# Design review: a minibinder against a Burkholderiaceae DUF4440 domain-containing protein

The binder covers a patch of β-strands and adjoining loops on a DUF4440 domain-containing protein from Burkholderiaceae. This surface mixes valines and aromatic rings with small polar residues and basic side chains.

Target sequence: MKRMICLGVLSLACLSAAAQAPDEAAVNAAVQRLNAAMLAGDAQGMKAVTSEALSYGHSNGRVQDQAAFIETIAGGATHYRRIDLSNSATTLAGDDAIVRDHFSGTVESAGKVSEVDFDQLMVWQKRDGVWVLLARQGYKH

Starting binder, 65 residues with two helices: SNAEELEKLLKILAAIDDILIDEYDEVAERAERTGSEEDKKRARELERIIEPLEAIIAAIIQLLI

Here is the predicted structure of the unmutated complex.
Amino acid sequence: MKRMICLGVLSLACLSAAAQAPDEAAVNAAVQRLNAAMLAGDAQGMKAVTSEALSYGHSNGRVQDQAAFIETIAGGATHYRRIDLSNSATTLAGDDAIVRDHFSGTVESAGKVSEVDFDQLMVWQKRDGVWVLLARQGYKH
Amino acid sequence: SNAEELEKLLKILAAIDDILIDEYDEVAERAERTGSEEDKKRARELERIIEPLEAIIAAIIQLLI
């Protein structure tokens, strides 16, 4: 009567996978919070999930900083009515994350409603335990 | 910049579209109520202008997002 207790060797790969799963979920939750803030025109919500160093690039080559990004949406020049992200892929690199997806949405601008779609690259950065958007680039194929 | 010029153009085209839609709504309603052939013709003329104008507006919005 003696069952051998198997000594579990904790591998670096298991520790890495366990650390990445909570961070991937946290990044995806931050992406969802950004989308919700954009849909609501919520300036404080957008500020909470973006960096002061934000670089927000558009497919036409325009680049906005954090203040310009927030002003465009919260100020009402661009009003998002629907945002759907698909084909999402998240890659973690320590306190950095790369998110690629397809953006499909309905937007109102100058009182006109239009369907928009593009691919996007997002760079997320963990700061003080909170994931914030550092960079985004939308592009067309 | 191109983005600033596109935003200015969008505002101008949207204002023109609003004017044309207002006339279209007025003449189309009157044509339905009265059967006026002149109003039916005008409504069709306005549709032929409004349709490509709104396509241009949509393309500009896509470029700005």
């Amino acid at each position: 009567m003696k069952r051998m207790i198997c000594l579990g060797v904790l591998s670096l790969a298991c520790l890495s996978a366990a650390a990445q799963a909570p961070d991937e979920a946290a990044v995806n939750a931050a992406v969802q919070r950004l989308n919700a803030a954009m849909l609501a025109g919520d300036a404080q919500g957008m500020k909470a999930v973006t960096s002061e160093a934000l670089s927000y690039g558009h497919s036409n080559g325009r680049v906005q900083d954090q203040a310009a990004f927030i002003e465009t949406i919260a100020g009402g020049a661009t009003h998002y009515r629907r945002i759907d992200l698909s084909n999402s892929a998240t890659t973690l690199a320590g306190d950095d994350a790369i998110v690629r997806d397809h953006f499909s949405g309905t937007v109102e601008s100058a009182g006109k409603v239009s369907e928009v779609d593009f691919d996007q690259l997002m760079v997320w950065q963990k700061r003080d335990g909170v994931w914030v958007l550092l960079a985004r680039q939308g592009y067309k194929h | 910049s191109n983005a600033e010029e596109l935003e200015k153009l969008l505002k101008i085209l949207a204002a023109i579209d609003d004017i044309l839609i207002d006339e279209y709504d007025e003449v189309a309603e009157r044509a339905e109520r009265t059967g006026s052939e002149e109003d039916k013709k005008r409504a069709r003329e306005l549709e032929r202008i409004i349709e490509p104008l709104e396509a241009i507006i949509a393309a500009i919005i896509q470029l700005l997002i």

All structures and binding changes described here are computational predictions, and none is a laboratory measurement.

## 1. Leu63Ile

The mutation under evaluation is Leu63Ile, in helix 2, and the mutant is predicted to bind about as tightly as the starting design. Leu63 hydrogen-bonds through its backbone to target Asn60, whereas Ile63 rests against that residue. The exchange appears to be even, and the starting design remains the running best.

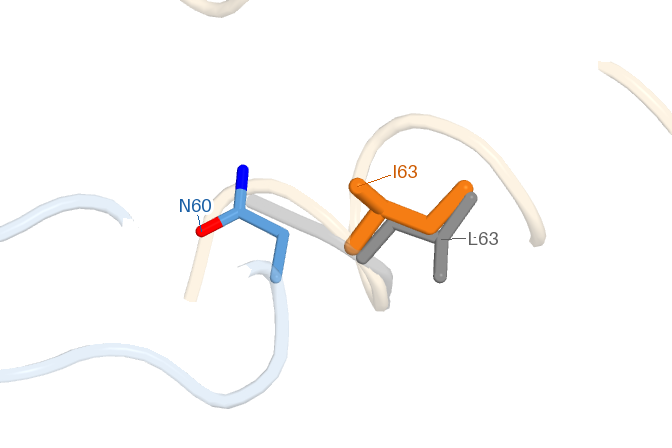
Leu63Ile beside target Asn60, with the old side chain in gray, the new one in orange and the target in blue. These views use one predicted model apiece and draw its polar contacts as dashes; some don't hold up in repeat predictions, and the text doesn't count them.

## 2. Ala14Met and Ala58His

When Ala14Met and Ala58His are introduced into the running best, predicted binding is greatly weakened. Ala14 in helix 1 lies against target Lys112, while Ala58 in helix 2 only grazes target Ser114. The mutant cannot be placed reliably on the target. Crowding by a larger side chain is plausible, but this pair alone does not show where. Neither mutation is kept.

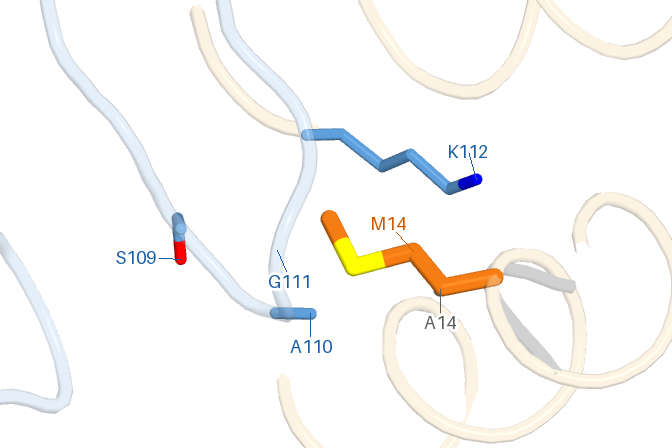
Ala14Met, overlaid on the earlier design's pose, near target Ser109, Ala110, Gly111 and Lys112.

## 3. Ile57Phe and Leu64Phe

Benchmarked against the running best, the mutant carrying Ile57Phe and Leu64Phe ranks lower for predicted binding. In helix 2, Ile57 presses against target Lys112, and Leu64 lightly brushes target His58 and Asn60. The rings may fit less well than the aliphatic chains, although the mutant's placement is too uncertain to blame either. Both are dropped.

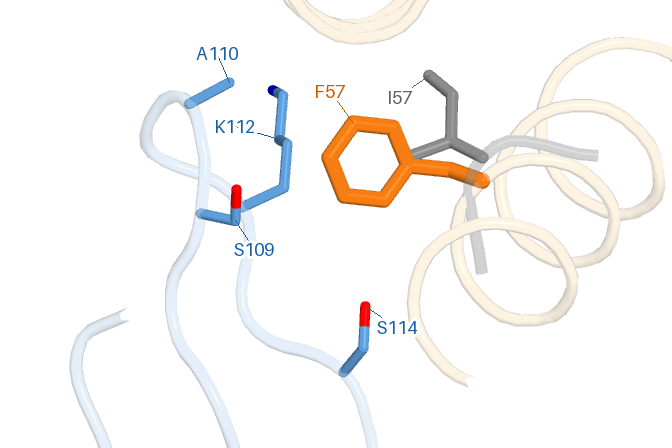
Ile57Phe with target Ser109, Ala110, Lys112 and Ser114.

## 4. Ala3Tyr and Leu64Val

Here Ala3Tyr and Leu64Val are evaluated, and the result is expected to bind about as tightly as the running best. In helix 1, Tyr3 retains alanine's contact with target Arg62 and also reaches target Asn60. Val64, like leucine, only skims target His58 and Asn60. The added reach brings no net benefit in this pair, which is not carried forward.

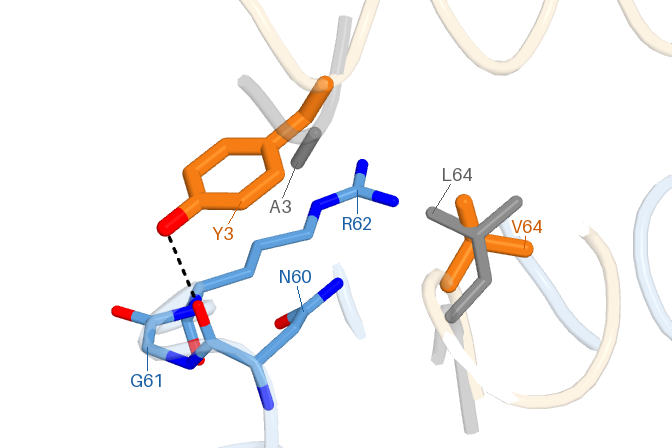
Ala3Tyr and Leu64Val with target Asn60, Gly61 and Arg62.

## 5. Ile61Val

When Ile61Val is introduced, modelled binding is weakened. Ile61 in helix 2 sits against target Ser109, Lys112 and Ser114. Valine is similarly branched but one carbon smaller, so it may fill this space less completely. No dependable model of the mutant complex confirms that, and isoleucine stays.

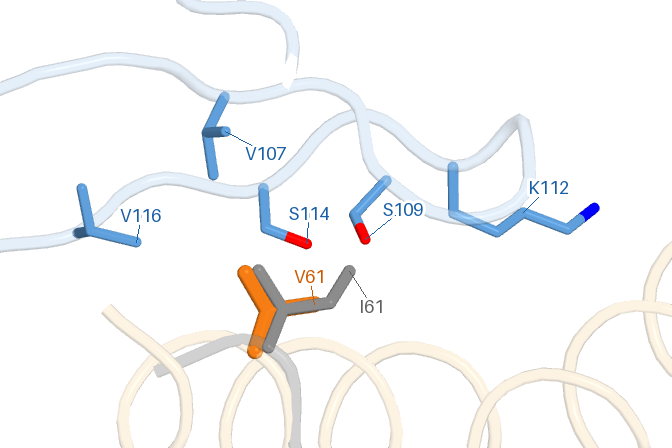
Ile61Val among target Val107, Ser109, Lys112, Ser114 and Val116.

## 6. Asp18Arg

Compared with the running best, the Asp18Arg mutant ranks lower for computed binding. Asp18 in helix 1 forms a salt bridge with target Lys112. Arginine's contacts are uncertain, but reversing the charge probably turns an attraction into a repulsion. Aspartate is retained.

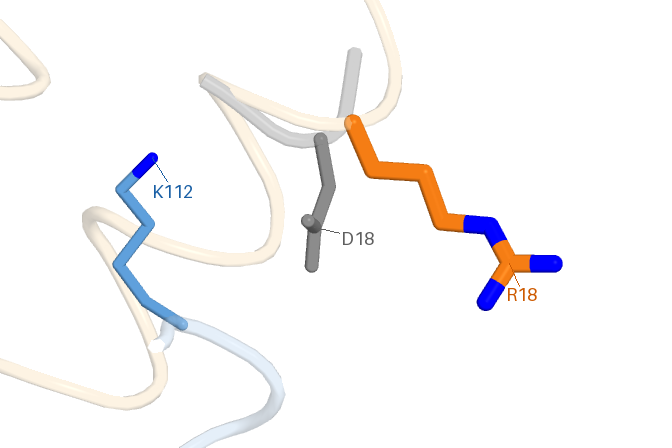
Asp18Arg beside target Lys112.

## 7. Asp17Glu and Leu63Tyr

The pair under evaluation is Asp17Glu and Leu63Tyr, and its predicted binding roughly matches the running best. Glu17 in helix 1 preserves aspartate's packing and salt bridge with target Lys112, suggesting that either acid can serve. Tyr63 keeps the backbone hydrogen bond to target Asn60 and adds packing there, while binder Ala3 loses contact with target Arg62. Neither mutation is adopted.

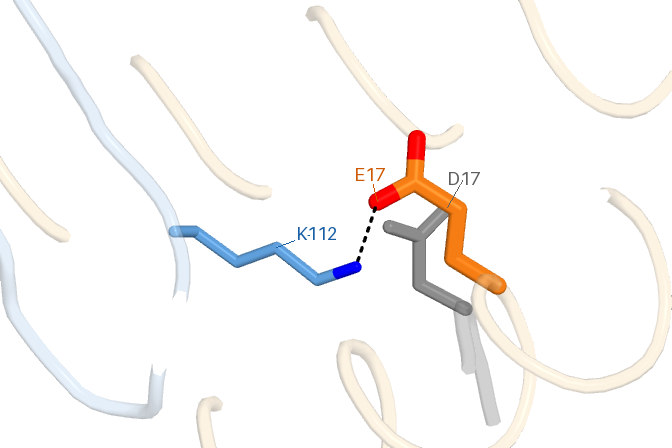
Asp17Glu beside target Lys112.

## 8. Ala58Ser

Introducing Ala58Ser leaves predicted binding essentially unchanged. Serine donates or accepts a hydrogen bond with target Ser114, which alanine scarcely reaches. Such a bond may do little more than replace bonds to water. The running best keeps alanine.

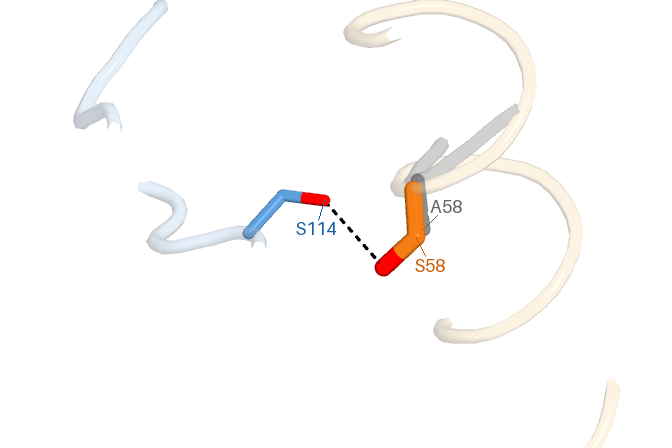
Ala58Ser beside target Ser114.

## 9. Ala58His

Benchmarked against the running best, Ala58His alone ranks about equally for predicted binding and is not kept. Histidine turns alanine's marginal contact with target Ser114 into packing and a hydrogen bond. Binder Gln62 shifts its hydrogen bond from the backbone of target Asp117 to that of Glu115, and gains one to target Lys140.

Since histidine is tolerated here, the large loss in mutant 2 probably comes from Ala14Met, alone or in combination with it.

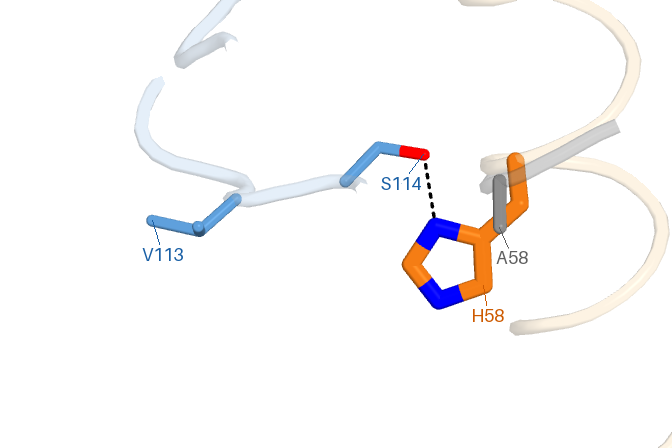
Ala58His with target Val113 and Ser114.

## 10. Ile21Lys and Leu64Ile

Ile21Lys and Leu64Ile are evaluated together, giving a binder modelled as about as tight as the running best. Ile21 in helix 1 just reaches target Lys112, and Lys21 has no consistent target partner. Ile64 replaces leucine's glancing contacts with a hydrogen bond from its backbone to target His58. Binder Leu63 now bonds to target Asn60 backbone to backbone. These adjustments have little net effect, and the pair is set aside.

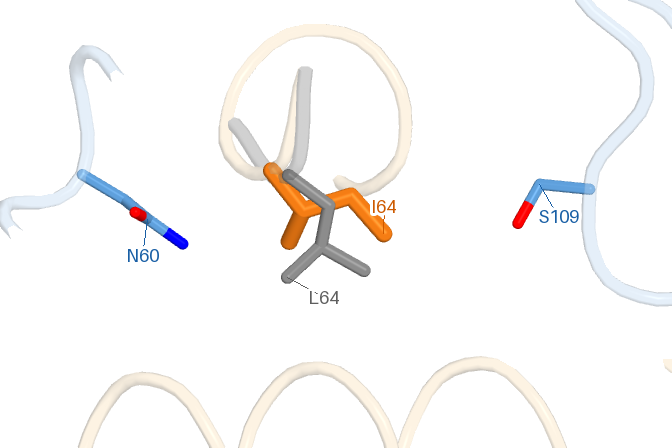
Leu64Ile with target Asn60 and Ser109.

## 11. Ile65Tyr

When Ile65Tyr is introduced into the running best, predicted binding is improved. Ile65, the terminal residue just beyond helix 2, nestles against target Thr78, Tyr80, Val107, Val116 and Phe118, with its backbone hydrogen-bonded to target His58 and Arg136. Tyr65 keeps the packing against Thr78, Val107 and Val116 and adds a hydrogen bond to Thr78. Its backbone bonds to target Ser59 instead.

Nearby, the backbone of binder Ala58 gains a hydrogen bond to target Ser114. Binder Gln62 trades its contacts with target Val116 and Asp117 for hydrogen bonds to Glu115 and Lys140. Tyrosine's ring and hydroxyl plausibly suit this partly greasy, partly polar site, though the surrounding shifts may also contribute. This mutant becomes the running best.

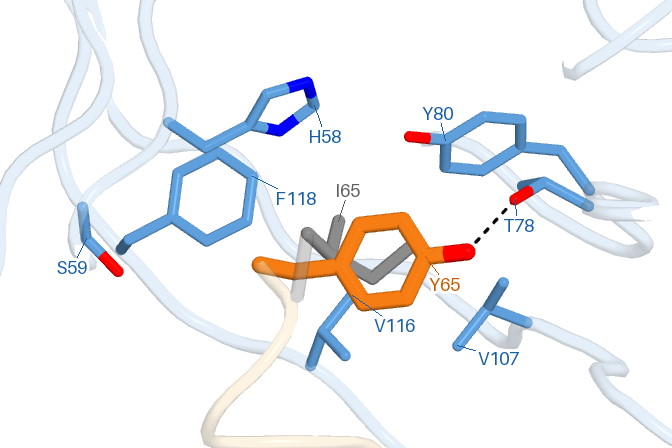
Ile65Tyr among target His58, Ser59, Thr78, Tyr80, Val107, Val116 and Phe118.

## 12. Glu7Asp and Ile57Gln

Against the running best, now carrying Tyr65, the mutant with Glu7Asp and Ile57Gln ranks far lower for predicted binding. Glu7 in helix 1 forms a salt bridge with target Arg62, and Ile57 leans on target Lys112. Aspartate may be too short for the bridge, and glutamine may be too polar for lysine's hydrocarbon stem. No trustworthy bound arrangement emerges, and the effects cannot be separated. Both mutations are discarded.

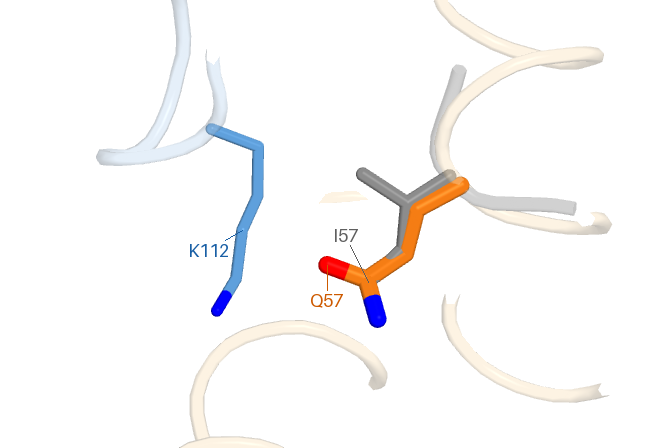
Ile57Gln beside target Lys112.

## 13. Ile61Thr

The mutation evaluated is Ile61Thr, and the result is predicted to be a much looser binder than the running best. Ile61 contacts target Lys112 and Ser114, while threonine's position cannot be established. Being smaller and more polar, it probably supplies too little hydrophobic packing. It is not kept.

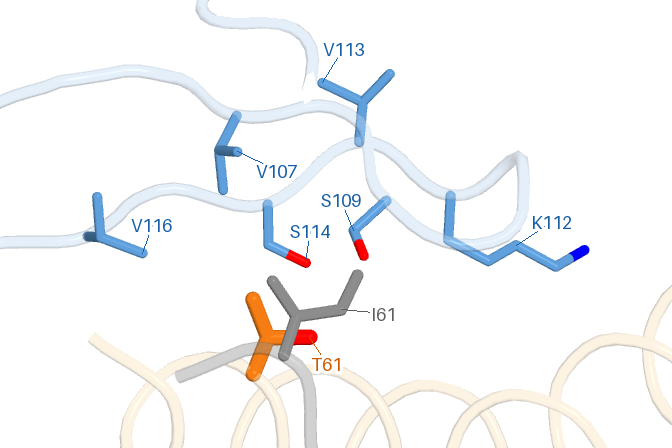
Ile61Thr among target Val107, Ser109, Lys112, Ser114 and Val116.

## 14. Ile61Glu

When Ile61Glu is introduced, computed binding is sharply weakened. An acid could in principle pair with target Lys112, but no reliable complex is obtained. Together with valine and threonine, this suggests that isoleucine's nonpolar bulk against Lys112 and Ser114 is what matters. Ile61 stays.

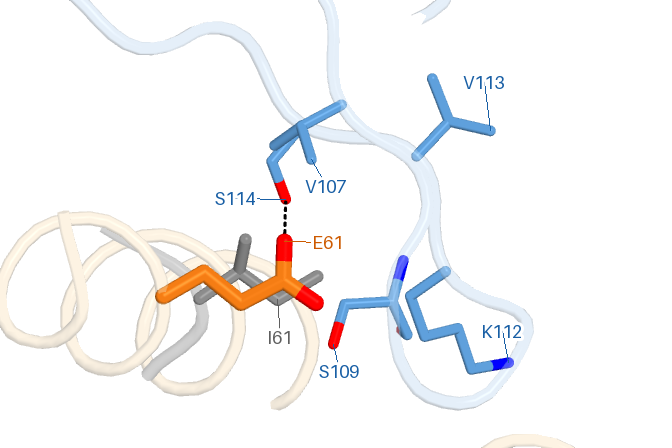
Ile61Glu among target Val107, Ser109, Lys112, Val113 and Ser114.

## 15. Leu63Gly

Set against the running best, the Leu63Gly mutant ranks far lower for modelled binding. Gly63 still hydrogen-bonds through its backbone to target Asn60. Binder Ala58 loses its bond to target Ser114, and binder Gln62 swaps its bonds to target Glu115 and Lys140 for packing against Val116 and Lys140 and a bond to the Asp117 backbone.

These exchanges do not readily explain so large a loss. Isoleucine and tyrosine are tolerated in the starting design, so glycine's flexibility may fray the helix end. Leucine is retained.

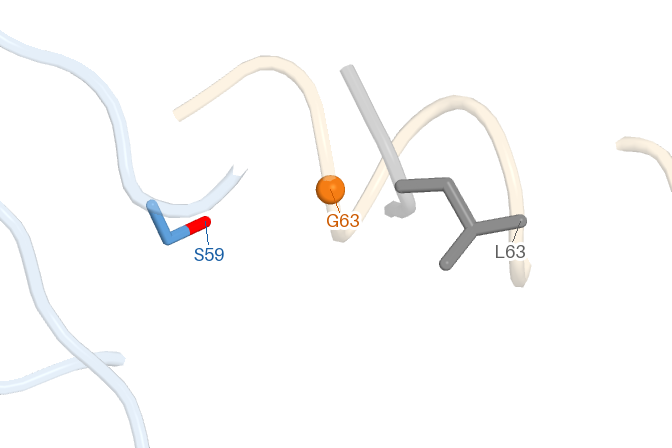
Leu63Gly beside target Ser59.

## 16. Gln62Tyr and Leu64Met

Gln62Tyr and Leu64Met are evaluated together, and the result is predicted to be a much tighter binder than the running best. In helix 2, Tyr62 gives up glutamine's hydrogen bond to the backbone of target Glu115 and lies against target Val116 and Lys140, keeping its own backbone bond to Lys140. Met64 remains peripheral, brushing target Arg62 and Ser109 as well as His58 and Asn60.

Binder Ile61 gains contact with target Val107, while Leu63 loses its bond to target Asn60 and Tyr65 loses its backbone-to-backbone bond with target Ser59. An aromatic ring covering valine and the lysine stem is a plausible source of the gain, but neither mutation is tested alone. Both are kept.

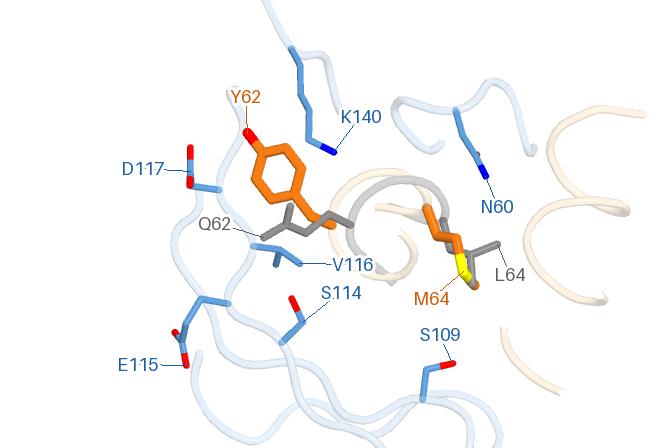
Gln62Tyr and Leu64Met with target Asn60, Ser109, Glu115, Val116, Asp117 and Lys140.

## What the target wants from a binder

The best design overall is mutant 16, which carries Gln62Tyr, Leu64Met and Ile65Tyr. Its interface is modelled with confidence, and it is predicted to bind far better than the start.

Final sequence: SNAEELEKLLKILAAIDDILIDEYDEVAERAERTGSEEDKKRARELERIIEPLEAIIAAIIYLMY

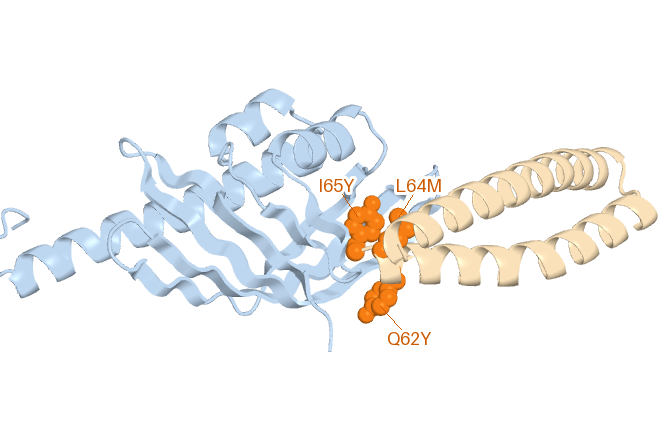
The whole final complex, with the target in pale blue, the binder in pale orange and the side chains changed by Gln62Tyr, Leu64Met and Ile65Tyr as orange spheres.

The predictions favor aromatic residues near the binder's C terminus. Tyr65 offers packing and a hydrogen bond around target His58, Thr78 and Val107. Tyr62, supported only in combination with Met64, covers target Val116 and Lys140. Beside them, isoleucine at binder position 61 is preferred to every replacement tried.

They also favor surrounding target Lys112 with both nonpolar and acidic groups: binder Ala14, Ile57 and Ile61 for packing, and acids at 17 and 18 for salt bridges. Binder Leu10 contacts target Ser109 and Ala110 but is untested. Binder positions 3, 21, 58, 63 and 64 accept some variation, although an extra contact there need not improve predicted binding.

The changes to avoid in the binder are smaller or polar residues at 61, a positive charge at 18 and glycine at 63. Methionine at 14 is also suspect. The pairs Ile57Phe with Leu64Phe and Glu7Asp with Ile57Gln are disfavored too, so the predictions support keeping Glu7 and Ile57 until each is tested separately.